Biochemist: The target is the chemotaxis protein CheY from Hyphomicrobiales: MPDELVTILYADDDEDILSVATLSLEMVGGFTVNTCRSGREAIEEARRLRPDLIMLDVMMPGMDGPTAMGKIKADPDLAGIPVILLTARVRGAEVGEYLTLGADGVIAKPFDPMRLSDEVRGIWARAKAGGPPADAP
The starting binder is an antibody Fv: VH: DVKLVESGGGLVKLGGSLKLSCAASGFNVNKSVMSWVRQTPEKRLELVATIILFTNSSYHPDTMKGRFTISRDNAKNTLYLQMSSLKSEDTALYYCARGMPDYPVILGYWGQGTTLTVSS VL: DVVMTQTPLSLPVSLGDPASISCRSSQSLLRGNSKDNLHWYLQKPGQSPKLLIYKVSNRDSGVPDKFSGSGSGTDFTLKISRVEAEDQGVYFCSQILKFDTTFGGGTKLEIK

A model of the two together, with the target as the first chain:
């Protein structure tokens, strides 16, 4: 029986996007959402909270999402937590690059607030089951 | 001070169209969940539409889909409800409502309402 | 849709007596934060609805402590310890699930 997805940490430097995502994930998905505004904060909060899922915007000042993901995946205490990257650039080659870097999923911005939770839950479930067969390296 | 002032109600024939407005002050409509709620002559409250903060994404109950469209003009700080194909059961007092700052989906602020009467 | 059923629909009460209003949902409101989803409004004659209790048991600002809310899952209760003339009006419960807000049919409280 897979673990239940309950807690999410979402990092994005855009307060407006954080507000929409938090509301969507809480109201539609029923998740408990914690937010932060940088990749460095995401690592610190991930250690403190040990969330079931980490969501990172790709473009953040200072430490970007892919860099933060790399540090999370390298930390033995955090490496088991699935990571979703959010990006405005969703061309297939770019998505493939993020997945090759270790992302468990990629979500396009702007996202649909009414559909985000289902998309997130699907990615998380696939990551816990060992990933999708067709997309696994 | 949060204020919500609805306008645009009136008498409309069956099948007609009407656009309601809600002028807001004391807060930014783009940063809030905003809703239209109507009160029927039997005093029942029904959600008509909700628009999600920072987006053009909206929710309409199934009974309202296809006939009513919620929107906002951020420059005028105004919420709208475009209604079409009006039926007699759409006769109601229409309230504009805003979510609470800490709990955006809980409707903590209500205007005085504007009355729509649909006649044959 | 989540259907909210209020009882009673009409509640005549003697001045100073307690009152109790029941609200039942057609499905459980427990979704990790179920207390965030059930609210009570009071609509006094000639006025707009006003938030009274939010998230089951939290009184909105300025609401007297004679009002209390309780319950979980599908069954919720609003209690008024001593009814006064200014408490007259229609009480509505409401819930919010996936941005859909639904209201109970209302309970009209009147002094006998």
């Amino acid at each position: 029986m897979p673990d239940e997805l309950v807690t999410i940490l979402y990092a994005d430097d855009d307060e407006d996007i954080l507000s929409v995502a938090t509301l969507s994930l809480e109201m539609v998905g029923g998740f408990t959402v914690n937010t932060c505004r940088s990749g460095r904060e995401a690592i610190e909060e991930a250690r403190r909270l040990r969330p079931d899922l980490i969501m990172l915007d790709v473009m953040m000042p200072g430490m970007d999402g892919p860099t933060a993901m790399g540090k999370i995946k390298a930390d033995p205490d955090l490496a088991g937590i699935p990571v979703i990257l959010l990006t405005a650039r969703v061309r297939g080659a770019e998505v493939g690059e993020y997945l090759t870097l270790g992302a468990d999923g990629v979500i396009a911005k702007p996202f649909d607030p009414m559909r985000l939770s289902d998309e997130v839950r699907g990615i998380w479930a696939r990551a816990k089951a060992g990933g999708p067969p067709a997309d696994a390296p | 001070d949060v204020k919500l002032v609805e306008s645009g109600g009136g008498l409309v024939k069956l099948g007609g169209s009407l656009k309601l407005s809600c002028a807001a002050s004391g807060f930014n409509v783009n940063k809030s969940v905003m809703s239209w709620v109507r009160q029927t002559p039997e005093k029942r409250l029904e959600l008509v539409a909700t628009i999600i903060l920072f987006t053009n994404s909206s929710y309409h109950p199934d009974t309202m889909k296809g006939r009513f469209t919620i929107s906002r003009d951020n420059a005028k700080n105004t919420l709208y409800l475009q209604m079409s194909s009006l039926k007699s059961e759409d006769t109601a007092l229409y309230y504009c409502a805003r979510g609470m700052p800490d709990y955006p989906v809980i409707l903590g602020y209500w205007g005085q309402g504007t009355t729509l009467t649909v006649s044959s | 849709d989540v259907v909210m059923t209020q009882t009673p629909l009409s509640l005549p009460v003697s001045l100073g007596d307690p009152a109790s209003i029941s609200c039942r949902s057609s499905q459980s409101l427990l979704r990790g934060n179920s207390k965030d989803n059930l609210h009570w409004y009071l609509q006094k004659p000639g006025q707009s609805p006003k938030l009274l209790i939010y998230k089951v048991s939290n009184r909105d600002s300025g609401v007297p402590d004679k009002f209390s809310g309780s319950g979980s899952g599908t069954d919720f209760t609003l209690k008024i310890s001593r009814v006064e003339a200014e408490d007259q009006g229609v009480y509505f419960c409401s819930q919010i699930l996936k941005f859909d807000t639904t209201f109970g049919g209302g309970t009209k409280l009147e002094i006998k």
How does it sit?

Structural biologist: Against a helix and nearby loops. Numbering runs sequentially along each chain; H: and L: mark heavy and light residues, and unprefixed ones are the target's. CDR-H2 covers D16, S19, V20, P113 and M114, CDR-H3 meets L23 and M27, and CDR-L3 reaches L23, M27, V28 and M114. Every structure and binding change here is computed, not measured.

Biochemist: Can I order L to I at position H:53 with P to F at position H:104 without losing binding?

Structural biologist: No, predicted binding drops sharply. H:L53 in CDR-H2 grazes S19, V20 and L23, and H:P104 in CDR-H3 rests on L23; the variant has no dependable pose. Replacing proline may loosen the loop, but either change could be responsible.

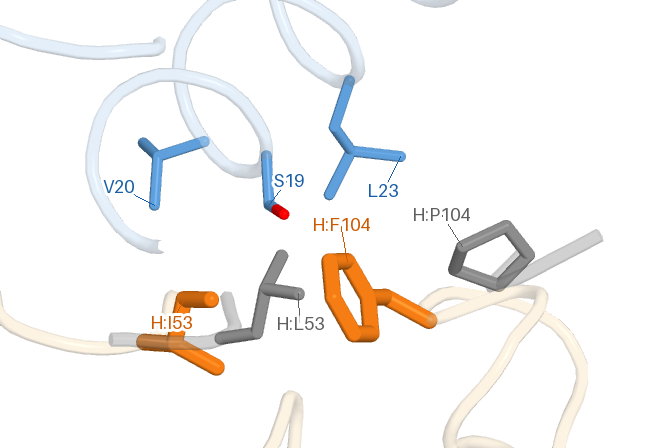
Isoleucine at H:53 and phenylalanine at H:104 near S19, V20 and L23, with old side chains gray, new ones orange and target residues blue. Each close-up shows one of several predicted models, with close polar atoms joined by dashes; the text counts only contacts that most of the models share.

Biochemist: Should I worry about R to L at position L:31?

Structural biologist: No, it is predicted to enhance binding, and becomes the template. This CDR-L1 arginine only brushes G30, and leucine makes no steady contact in this model, so the contacts don't explain the gain.

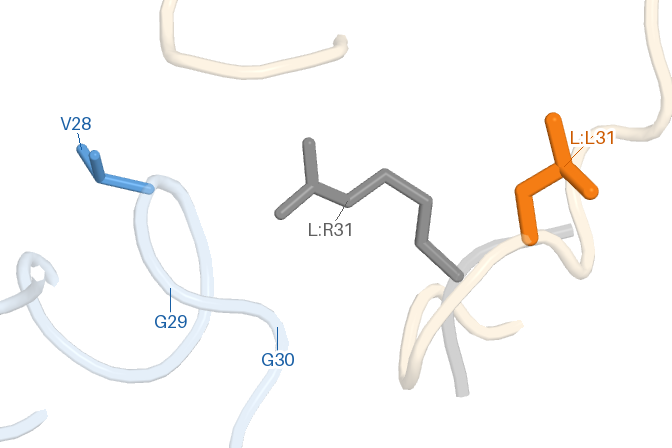
Leucine at L:31, with V28, G29 and G30.

Biochemist: Is I to L at position H:52 with F to R at position L:99 better or worse than the template?

Structural biologist: Far worse, by prediction. H:I52 lies against P113 and M114, and L:F99 spans L23, M27, V28 and M114. The variant finds no reliable placement, plausibly because arginine brings charge into that hydrophobic patch, though both changes count.

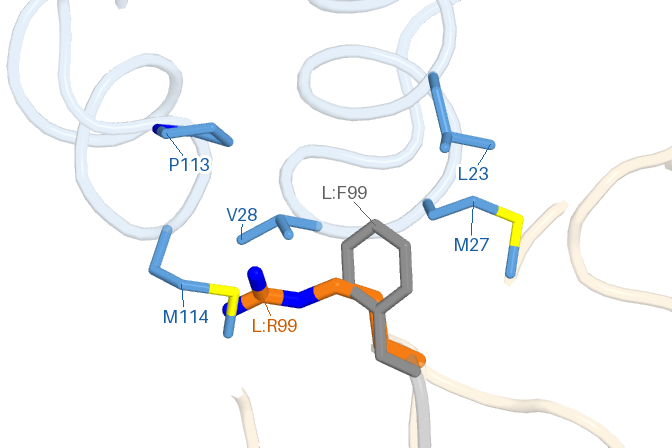
Arginine at L:99, overlaid on the earlier pose beside L23, M27, V28, P113 and M114.

Biochemist: Is S to L at position H:57 safe to order?

Structural biologist: No, binding is expected to fall steeply. Leucine keeps serine's contact with P113 but cannot replace its hydrogen bond to D112, and L:F99 leaves M27. A purely aliphatic group may be a poor neighbor for that carboxylate.

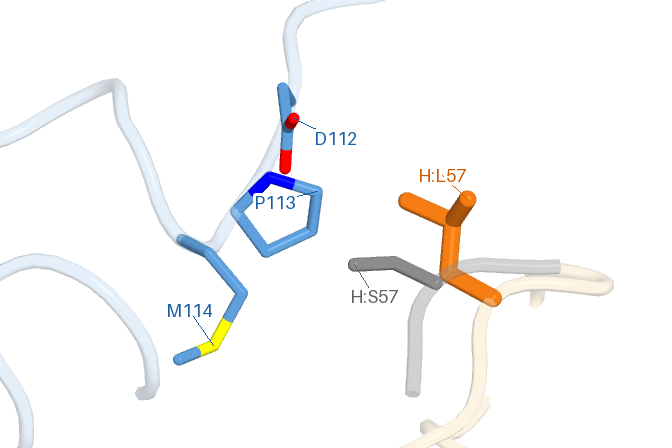
Leucine at H:57, with D112, P113 and M114.

Biochemist: Might L to W at position H:53 with T to F at position H:55 wreck binding?

Structural biologist: It is predicted to weaken it. Both keep V20; tryptophan adds S19, and phenylalanine trades P113 for P110 and F111. H:K31 gains a salt bridge to D16, but H:F54 shifts from V20 to I17, H:S57 loses its hydrogen bond and L:F99 loses M27. The added bulk seems to displace the loop.

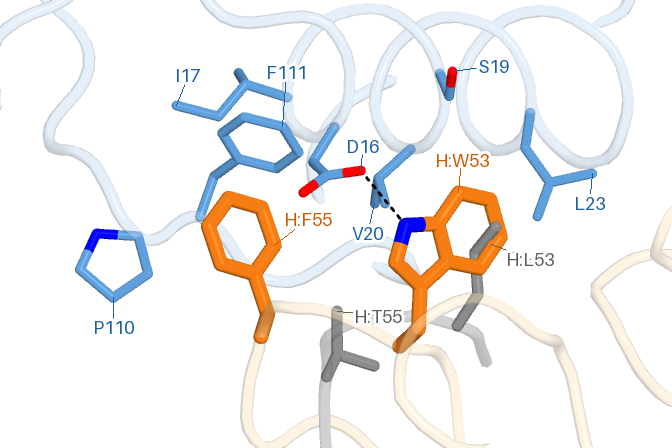
Tryptophan at H:53 and phenylalanine at H:55 near S19, V20, P110 and F111.

Biochemist: Better or worse with F to D at position L:99?

Structural biologist: Much worse in the prediction. The ring's packing on L23, M27, V28 and M114 gives way to no credible pose. As a lone change, this suggests the patch needs hydrophobic cover and rejects a carboxylate.

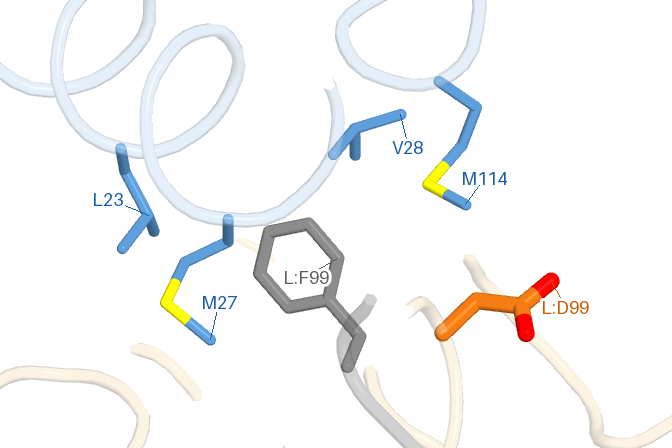
Aspartate at L:99, overlaid on the earlier pose beside L23, M27, V28 and M114.

Biochemist: Can I safely order F to D at position H:54 with V to Y at position H:105?

Structural biologist: No, a large loss is predicted. H:F54 covers D16 and V20, and H:V105 touches L23 and M27; afterward the placement is uncertain. Aspartate could repel D16, or tyrosine could crowd the helix.

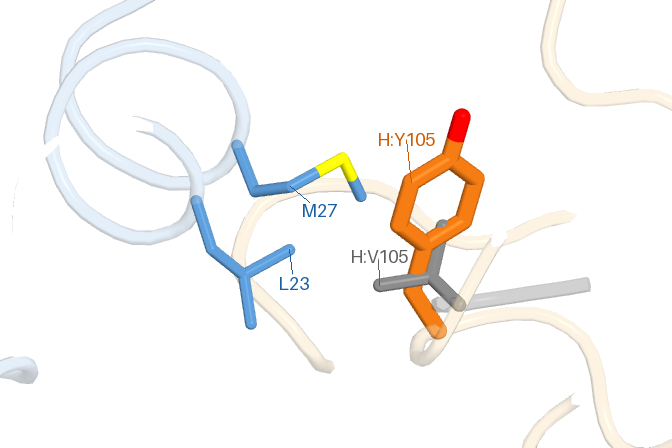
Tyrosine at H:105, with L23 and M27.

Biochemist: Should N to R at position H:30 with S to Y at position H:57 worry me?

Structural biologist: No, modelled binding improves, so both enter the template. In CDR-H1, asparagine has no steady partner, whereas arginine forms a salt bridge with D16. Tyrosine gives up serine's hydrogen bond but lies against D112 and P113. H:F54 adds S19, while L:F99 loses M27. Charge pairing and ring packing may both help; this trial cannot separate them.

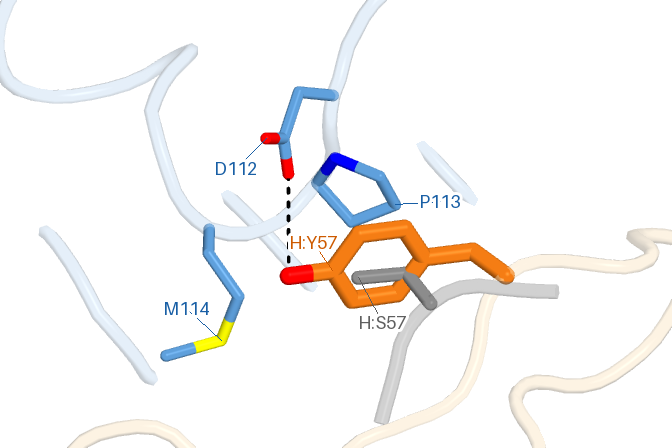
Tyrosine at H:57, with D112, P113 and M114.

Biochemist: How does V to M at position H:105 with K to G at position L:98 compare?

Structural biologist: Better, as computed, and this is now the template. Methionine keeps valine's contact with M27. Lysine leans on V28, whereas glycine makes a backbone-to-backbone hydrogen bond with M27. L:I96 gains M27 as L:L31 loses a contact there, and L:F99 adds S24 and P113. Dropping the side chain may let CDR-L3 settle closer, though methionine could share the credit.

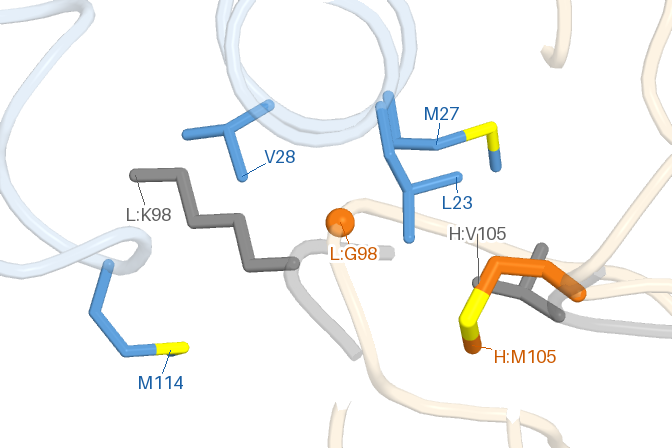
Glycine at L:98 and methionine at H:105, with L23, M27, V28 and M114.

Biochemist: Can I order Y to W at position H:57 without losing binding?

Structural biologist: Yes, predicted binding holds about steady, and the template keeps tyrosine. Tryptophan hydrogen-bonds to D112, retains P113 and adds M114. H:I52 and L:L31 gain contacts, while H:T55 leaves V20. Either ring seems to suit this loop.

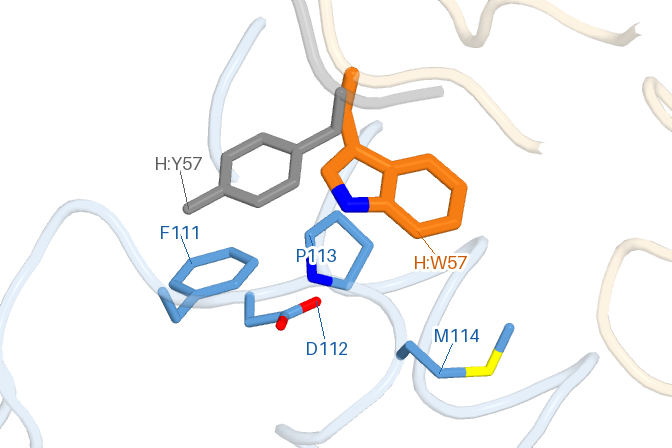
Tryptophan at H:57, with F111, D112, P113 and M114.

Biochemist: Need I worry about L to F at position H:53 with F to N at position L:99?

Structural biologist: Yes, binding is predicted to worsen greatly. H:L53 only skims the helix, but L:F99 now bridges L23, S24 and V28 to P113 and M114. No trustworthy pose remains. Small, polar asparagine probably cannot fill that space, though H:F53 may contribute.

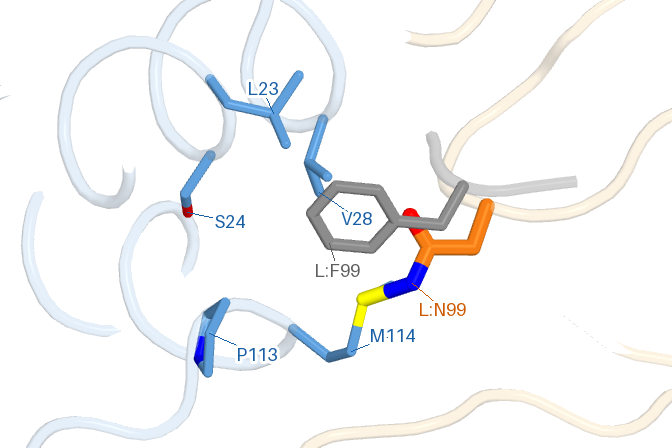
Asparagine at L:99, with L23, S24, V28, P113 and M114.

Biochemist: Does T to I at position H:55 with Y to E at position H:57 come out better or worse?

Structural biologist: Worse, in the model. Isoleucine keeps V20 and adds P113. Glutamate still touches P113 but puts negative charge beside D112, where the ring sat. Repulsion is the likely cause, though it isn't isolated.

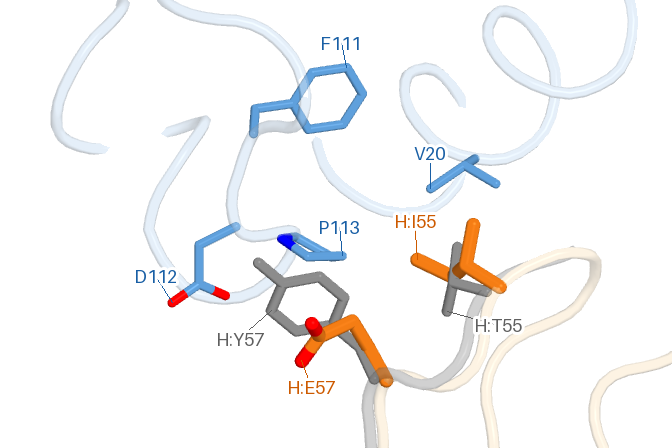
Isoleucine at H:55 and glutamate at H:57, with V20, F111, D112 and P113.

Biochemist: Is I to N at position H:52 with F to I at position H:54 a safe order?

Structural biologist: No, expected binding falls heavily. H:I52 here just grazes V20 and L23, while H:F54 spreads over D16, S19 and V20. The variant's pose is unresolved. Isoleucine may cover too little helix, or asparagine may unsettle CDR-H2.

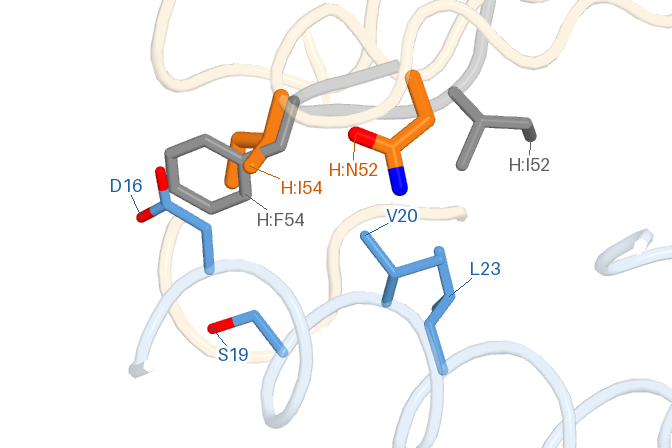
Asparagine at H:52 and isoleucine at H:54, overlaid on the earlier pose beside D16, S19, V20 and L23.

Biochemist: Could M to V at position H:105 with G to M at position L:98 hurt?

Structural biologist: Yes, a severe loss is predicted. Valine keeps M27 and adds L23, and H:I52 gains P113. But L:M98 swaps the backbone bond for contact with V28, much like the original lysine, and L:F99 loses S24 and P113. A side chain there may prop the loop away, although valine's share is unknown.

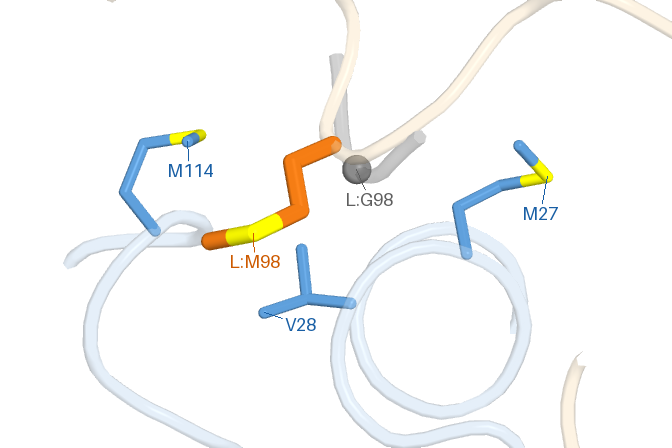
Methionine at L:98, with M27, V28 and M114.

Biochemist: Better or worse with G to W at position L:98 alone?

Structural biologist: Far worse, the prediction says. Glycine bonds to the M27 backbone; tryptophan yields no convincing pose. That close approach apparently leaves no room for an indole.

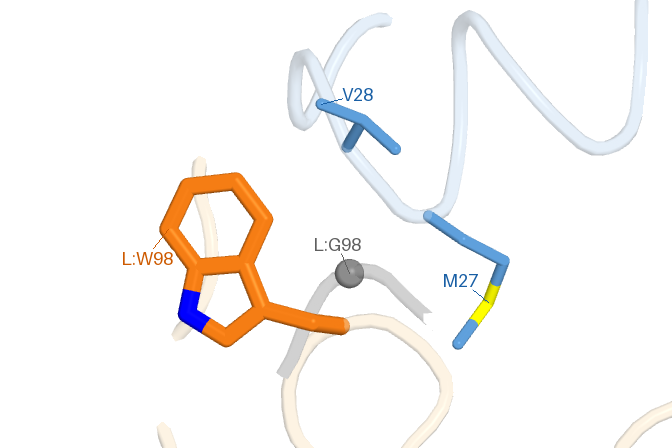
Tryptophan at L:98, with M27 and V28.

Biochemist: Can I order I to F at position L:96 and keep binding?

Structural biologist: No, computed binding drops markedly. Both residues touch M27; L:L31 gains M27 and L:F99 loses S24. The ring might nudge CDR-L3, but these small shifts hardly explain so large a loss.

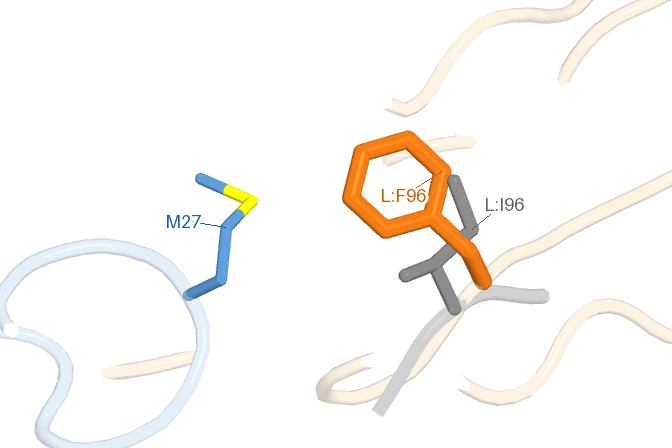
Phenylalanine at L:96, with M27.

Biochemist: Which design is best overall?

Structural biologist: The template carrying H:R30, H:Y57, H:M105, L:L31 and L:G98. It has a confidently modelled interface and is predicted to bind far better than the start: VH: DVKLVESGGGLVKLGGSLKLSCAASGFNVRKSVMSWVRQTPEKRLELVATIILFTNYSYHPDTMKGRFTISRDNAKNTLYLQMSSLKSEDTALYYCARGMPDYPMILGYWGQGTTLTVSS VL: DVVMTQTPLSLPVSLGDPASISCRSSQSLLLGNSKDNLHWYLQKPGQSPKLLIYKVSNRDSGVPDKFSGSGSGTDFTLKISRVEAEDQGVYFCSQILGFDTTFGGGTKLEIK

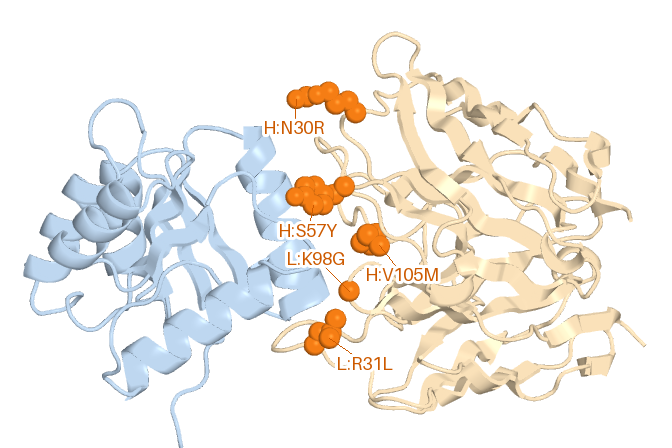
The final complex, target pale blue and binder pale orange, with changed side chains as orange spheres.

Biochemist: So what does this target want?

Structural biologist: The predictions favor hydrophobic cover along the helix and across to P113 and M114. L:F99 anchors it, with H:F54 and H:T55 on V20, H:P104 on L23, H:M105 and L:I96 on M27, and H:Y59 on M114. They favor glycine at L:98 for backbone contact, tyrosine or tryptophan at H:57, and leucine over arginine at L:31. Arginine at H:30, facing D16, looks useful, though it appears only in a paired change. They disfavor charged or polar residues at L:99, bulk at L:96 or L:98, leucine at H:57 and, less certainly, acids beside D16 or D112.